User: The target is the bacterial protein OsmC.

Target sequence: MKIFYHTSATATGGRDGHTRVDDGSIGFDLVGFQNESGKVGTNPEQLFAMGYAACFDSAMNHVAPTLNLKPTKSSTTVGVGIGQKPDGAFGLDLDITITVEGLSLEDAKTLINKAHEVCPYSNATRGNVDVRLHVNVIQSFDL

Starting binder: SIELTKEQKEFLKSLSEEGLQAVRDARYEGVVRMEIEQGGPVSAEQQQEFFNAMLKAMIKAAKQ

In silico complex, binder last:
Amino acid sequence: MKIFYHTSATATGGRDGHTRVDDGSIGFDLVGFQNESGKVGTNPEQLFAMGYAACFDSAMNHVAPTLNLKPTKSSTTVGVGIGQKPDGAFGLDLDITITVEGLSLEDAKTLINKAHEVCPYSNATRGNVDVRLHVNVIQSFDL
Amino acid sequence: SIELTKEQKEFLKSLSEEGLQAVRDARYEGVVRMEIEQGGPVSAEQQQEFFNAMLKAMIKAAKQ
Repeated sequence: MKIFYHTSATATGGRDGHTRVDDGSIGFDLVGFQNESGKVGTNPEQLFAMGYAACFDSAMNHVAPTLNLKPTKSSTTVGVGIGQKPDGAFGLDLDITITVEGLSLEDAKTLINKAHEVCPYSNATRGNVDVRLHVNVIQSFDL
Repeated sequence: SIELTKEQKEFLKSLSEEGLQAVRDARYEGVVRMEIEQGGPVSAEQQQEFFNAMLKAMIKAAKQ
């Protein structure tokens, strides 16, 4: 595999700490989803959802022209659940939805499946995490 | 596709180009929110009902 981009992030203080990109460009305070102190922050599951949604959306836009598909509007939603597995370890449970306007249901299904083949996050999770794909086709109207 | 009544068509045609685009964007975002809330795809019937309700509110507001 040819690597063409590299970055890094550092976190401290656990789920109530801080995480940042090491070049100093962006960072976030972390707050556990059960924390009741009123602290404003994000969590690893939200960061994963944002990263996966951005990555999948990019993959979808990349593959659409190769399939001769031209949605008039599109977006990607990633749902991230966290749970405890029978062995006591923690795991993720994922749903990916594309919302598209200007495609048939059949074409939207083709698009999401191809995007799932290309997306780096999808390739990282395949065979290990349950990832469910959904399509949400916007109905058009004419004036 | 979405079916529009005569009143709904007249209302939408009365909007500026920017106003019509804002309606299209609001409908899109509403369908996205609905999918998230119900945990599944939004049917054509649900989209029709949502848009009917959205337009009804907008038409009522425009008459005030």

Model: All structures and effects of substitutions discussed here are computed predictions, not measurements.

User: Is the binder mutant with R24->K, E35->D and Q47->H a gain, a loss or neutral for binding?

Model: A predicted loss, so the starting binder remains the reference. On helix 3, H47 lacks the glutamine's hydrogen bonds to the target backbone at V137 and Q139. On helix 2, the shorter D35 hydrogen-bonds to target N136 instead of T97, while K24 still rests against target F141. Binder I2 also loses its backbone bond to target S140. The missing backbone bonds may explain the loss, but no substitution is isolated.

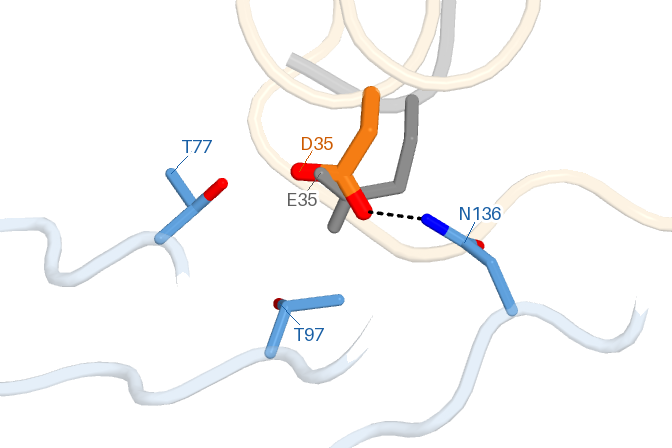
E35->D near T77, T97 and N136, with the old side chain gray, the new one orange and target residues blue. These views use one predicted model apiece and draw its polar contacts as dashes; a bond that most other predictions lack is treated as absent in the text.

User: What happens to affinity with E35->S and A44->E?

Model: Predicted affinity rises, and this becomes the reference. The small S35 gives up the hydrogen bond to target T97 and only grazes T97 and N136. E44, on helix 3, lies against target Q139 as alanine did. Binder R27 also loses its salt bridge to target E101, so the contacts offer no clear reason for the gain.

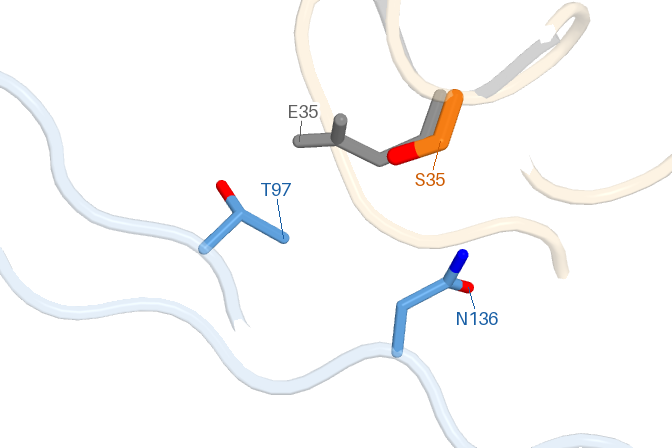
E35->S beside target T97 and N136.

User: Would V31->A disrupt binding?

Model: Yes, modelled binding is weaker, so V31 stays. Both side chains touch target I138 from helix 2, but alanine offers less nonpolar surface. That probably outweighs the contacts gained elsewhere, including the restored salt bridge from binder R27 to target E101.

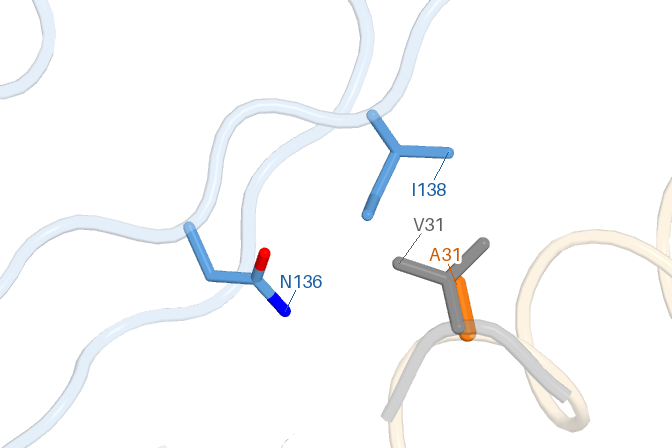
V31->A beside target N136 and I138.

User: True or false: compared with the reference, K13->R changes binding very little.

Model: False; predicted binding improves, and R13 is carried forward. This helix 1 position keeps its positive charge but has less contact with the target's terminal L143, while binder P41 gains contact with target H134. Neither change clearly explains the improvement.

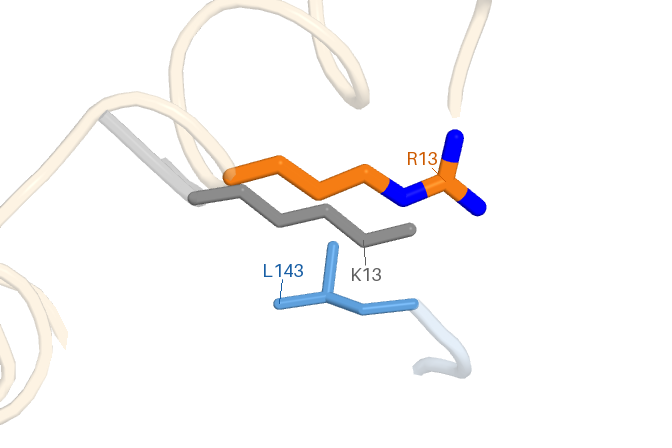
K13->R near target L143.

User: How would you label I2->M with V32->T: gain, loss or neutral?

Model: Loss, by the prediction, and the reference stands. In the binder's opening loop, M2 keeps the backbone bond to target S140 but loses isoleucine's contact with the F141 ring. On helix 2, T32 only brushes target T99, which valine packed against. Either loosened contact could be responsible.

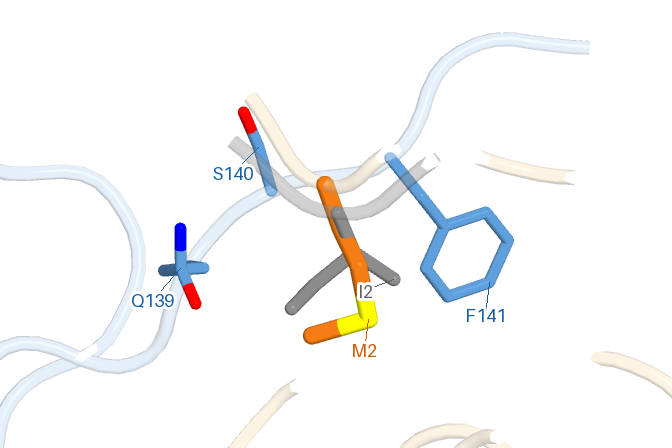
I2->M beside target Q139, S140 and F141.

User: What do D25->N, P41->A and E44->N do to affinity?

Model: Computed affinity holds steady, and none is kept. On helix 2, N25 replaces the salt bridge to target K73 with a hydrogen bond. In the loop before helix 3, A41 largely loses proline's packing against target H134 and V135, while N44 still meets target Q139. New contacts from binder L12 and L20 to target F141 may compensate.

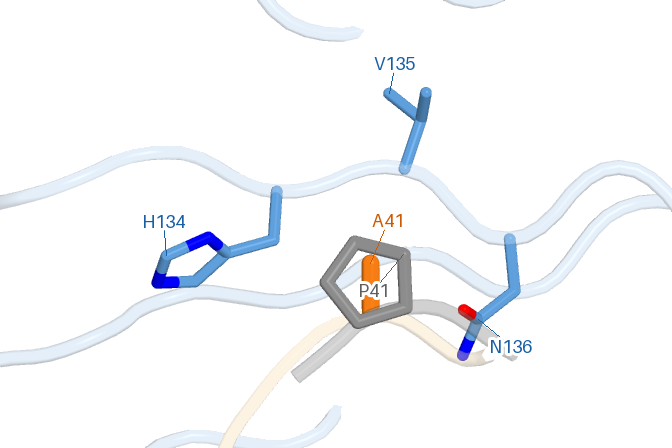
P41->A near target H134, V135 and N136.

User: Would I36->V disrupt binding?

Model: No, binding looks undisturbed in the prediction, and the reference keeps I36. One carbon shorter, valine hardly reaches target T77 from helix 2, which suggests this contact contributes little here.

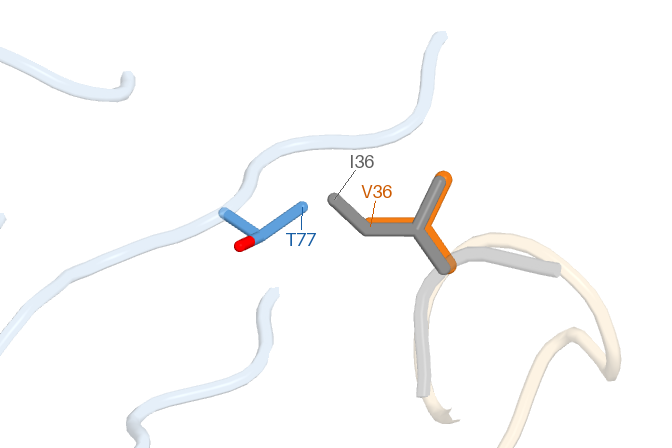
I36->V beside target T77.

User: True or false: K9->L, R27->M and Y28->H together change binding very little.

Model: False; modelled binding improves, and all three enter the reference. On helix 1, L9 packs against target L143, a nonpolar partner that lysine scarcely touched. On helix 2, H28 loses tyrosine's bonds to the target backbone but keeps a hydrogen bond to S75 and adds one to E101. M27 gives up arginine's contacts with target Q139 and F141, while binder L12 and L20 now meet F141. Better nonpolar packing and histidine's polar fit are both plausible contributors.

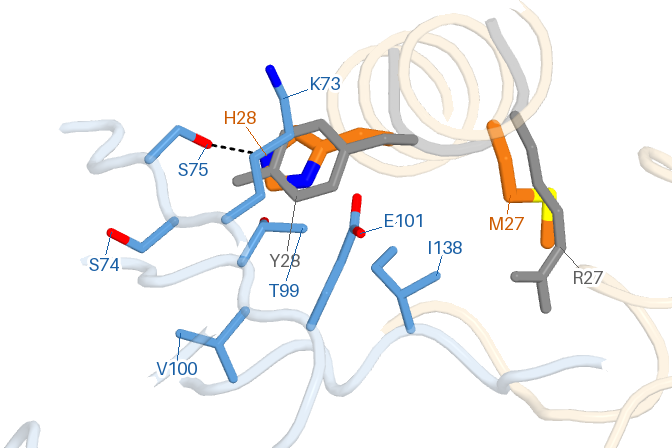
Y28->H and R27->M with target K73, S75, T99, E101 and I138.

User: Is L4->D with R24->N a gain, a loss or neutral?

Model: A large predicted loss, so both are dropped. L4, in the opening loop, and R24 both lay against target F141. D4 has no stable target contact, and N24 only skims target K73 and E101. Binder S1 and I2 also lose their backbone bonds to target Q139 and S140. Short polar side chains probably cover the aromatic ring poorly, loosening the loop as well.

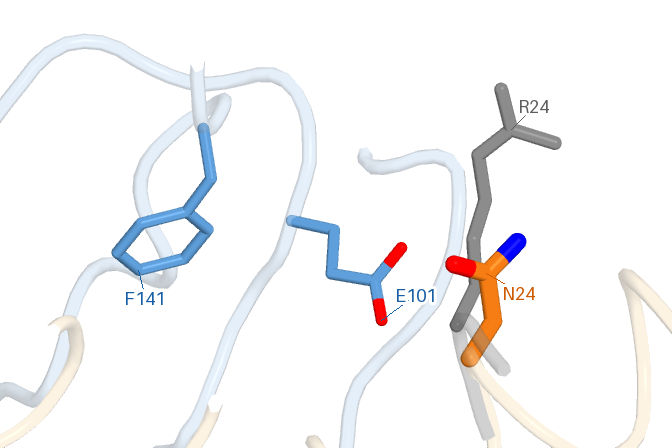
R24->N near target E101 and F141.

User: What happens to affinity with L9->K, H28->L and I36->V?

Model: It is predicted to fall, leaving the reference unchanged. K9 and V36 make only faint contact with target L143 and T77, respectively. L28 packs against target T99 and I138 but cannot form histidine's hydrogen bonds to S75 and E101. Since I36->V was neutral on an earlier reference, positions 9 and 28 are the likelier causes.

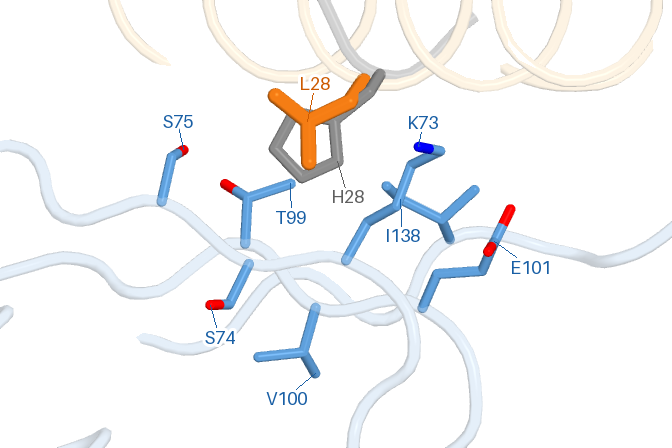
H28->L with target K73, S75, T99, E101 and I138.

User: Would S1->A, L20->V and H28->E disrupt binding?

Model: Yes, computed binding weakens, and none is retained. A1 keeps the backbone bond to target Q139, and V20, on helix 2, still touches target F141 and L143. E28 forms a salt bridge with target K73 but loses the bonds to S75 and E101, while binder V31 loses contact with target I138. The new charge pair apparently cannot make up for the combined changes.

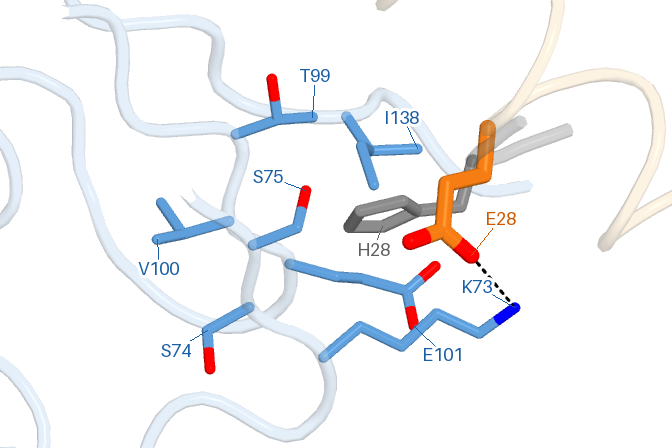
H28->E with target K73, S75, T99, E101 and I138.

User: True or false: L20->I, R24->Y and V42->W change binding very little.

Model: False; predicted binding deteriorates, so the reference stays. I20 keeps leucine's target partners, and W42 keeps the loop's backbone bond to target N136. Y24 still packs against target F141, adding a bond to its backbone and contact with S140. Binder D25 now sits near target E101, and their like charges may repel, but the contacts otherwise leave the loss unexplained.

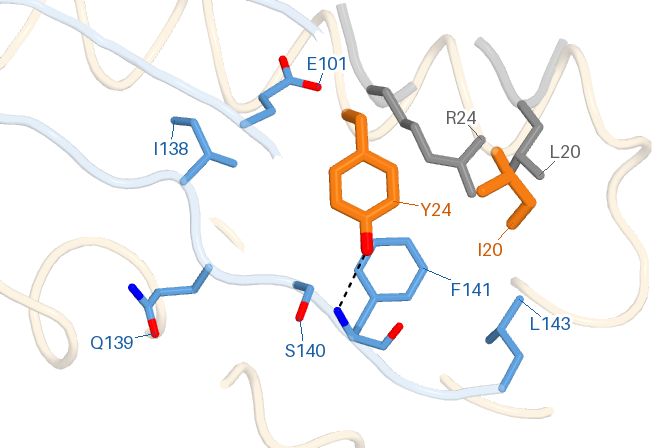
R24->Y and L20->I with target E101, S140, F141 and L143.

User: How would you label V32->T on its own?

Model: A predicted gain, making this the reference. Threonine is about valine's size, but its hydroxyl turns a packing contact with target T99 into a hydrogen bond, which probably suits this polar strand. Binder I36 also gains contact with target T97. The bond was absent in the earlier mutant with I2->M, so that loss may reflect M2 or the different background.

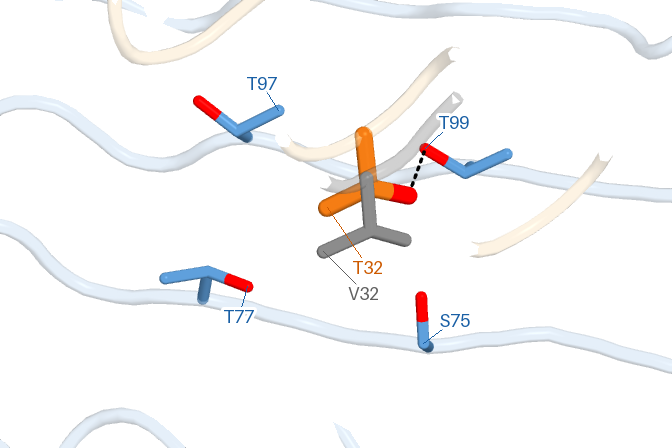
V32->T near target S75, T77, T97 and T99.

User: What do L9->I, L12->I and R24->D do to affinity?

Model: Modelled affinity falls, and all three are discarded. On helix 1, I12 keeps both target F141 and L143 as partners, but I9 nearly loses L143, and binder L20 loses it altogether. D24 leaves F141 for a salt bridge with target K73, which also puts it near the negative E101. Poorer nonpolar packing and charge repulsion could both contribute.

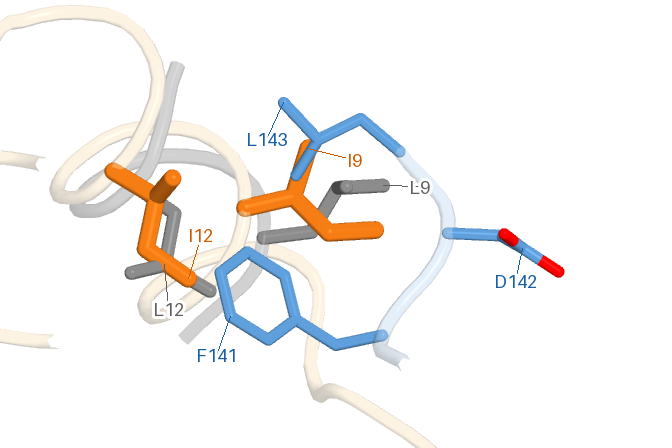
L12->I and L9->I beside target F141, D142 and L143.

User: Would G40->N disrupt binding?

Model: Yes, binding is expected to weaken, so G40 stays. This loop glycine just brushes target H134, and asparagine makes no lasting target contact. Binder I36 loses contact with target T97, and binder E44 loses a backbone bond to target Q139. Glycine may allow a turn that positions the neighboring helices.

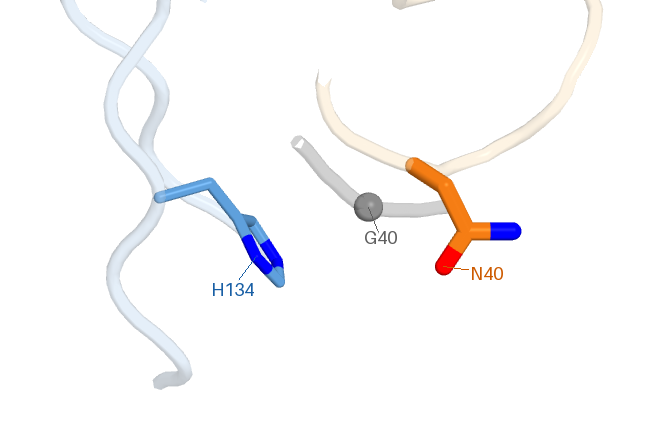
G40->N near target H134.

User: True or false: H28->I with T32->L changes binding very little.

Model: False; predicted binding deteriorates sharply, and neither is kept. I28 touches target K73 and I138 but loses the hydrogen bonds to S75 and E101. L32 loses the bond to target T99 and makes only glancing contacts. Removing the polar groups at both positions probably leaves these target strands without suitable partners.

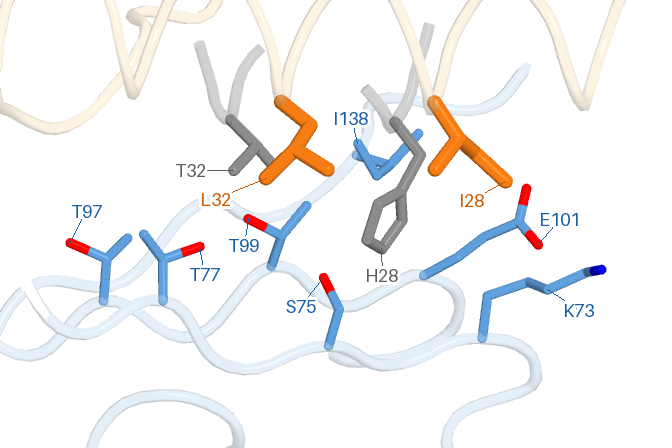
H28->I and T32->L with target K73, S75, T99, E101 and I138.

User: Which design is best overall?

Model: The reference established by V32->T, which is predicted to bind far better than the start, with a confidently modelled interface. It carries K9->L, K13->R, R27->M, Y28->H, V32->T, E35->S and A44->E.

Its sequence: SIELTKEQLEFLRSLSEEGLQAVRDAMHEGVTRMSIEQGGPVSEEQQQEFFNAMLKAMIKAAKQ

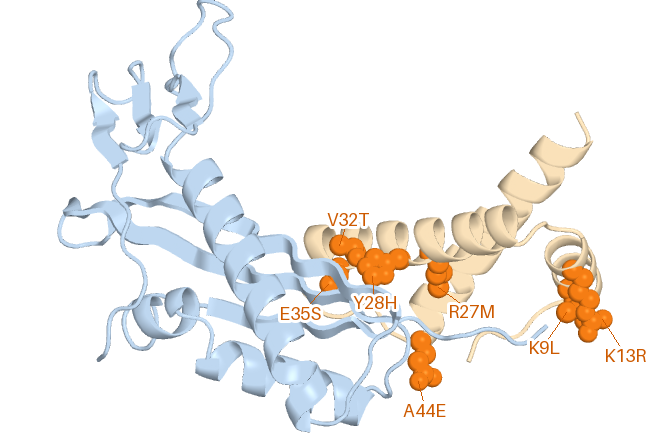
The whole final complex, with the target pale blue, the binder pale orange and side chains that differ from the start as orange spheres.

User: What does this target want from a binder?

Model: The predictions favor nonpolar cover for the target's tail. Binder I2, L4, L12, L20, V23, F51 and the long side chain of R24 surround target F141, while L9, L12 and L20 meet L143. Against target I138, position 31 does better with valine than alanine.

The target's strands appear to favor compact polar partners: H28 for S75 and E101, T32 for T99, and S35 for N136. Binder D25 pairs with target K73, though a mutant with asparagine there holds steady. Backbone hydrogen bonds also run along target N136 to S140, involving binder S1, I2, V42, E44 and the side chain of Q47. The predictions favor G40 and R13 too, for less clear reasons.

They argue against short polar residues at 4 and 24, aliphatic or acidic residues at 28, leucine at 32 and histidine at 47. Each of these appears only alongside other substitutions, so its individual cost remains uncertain.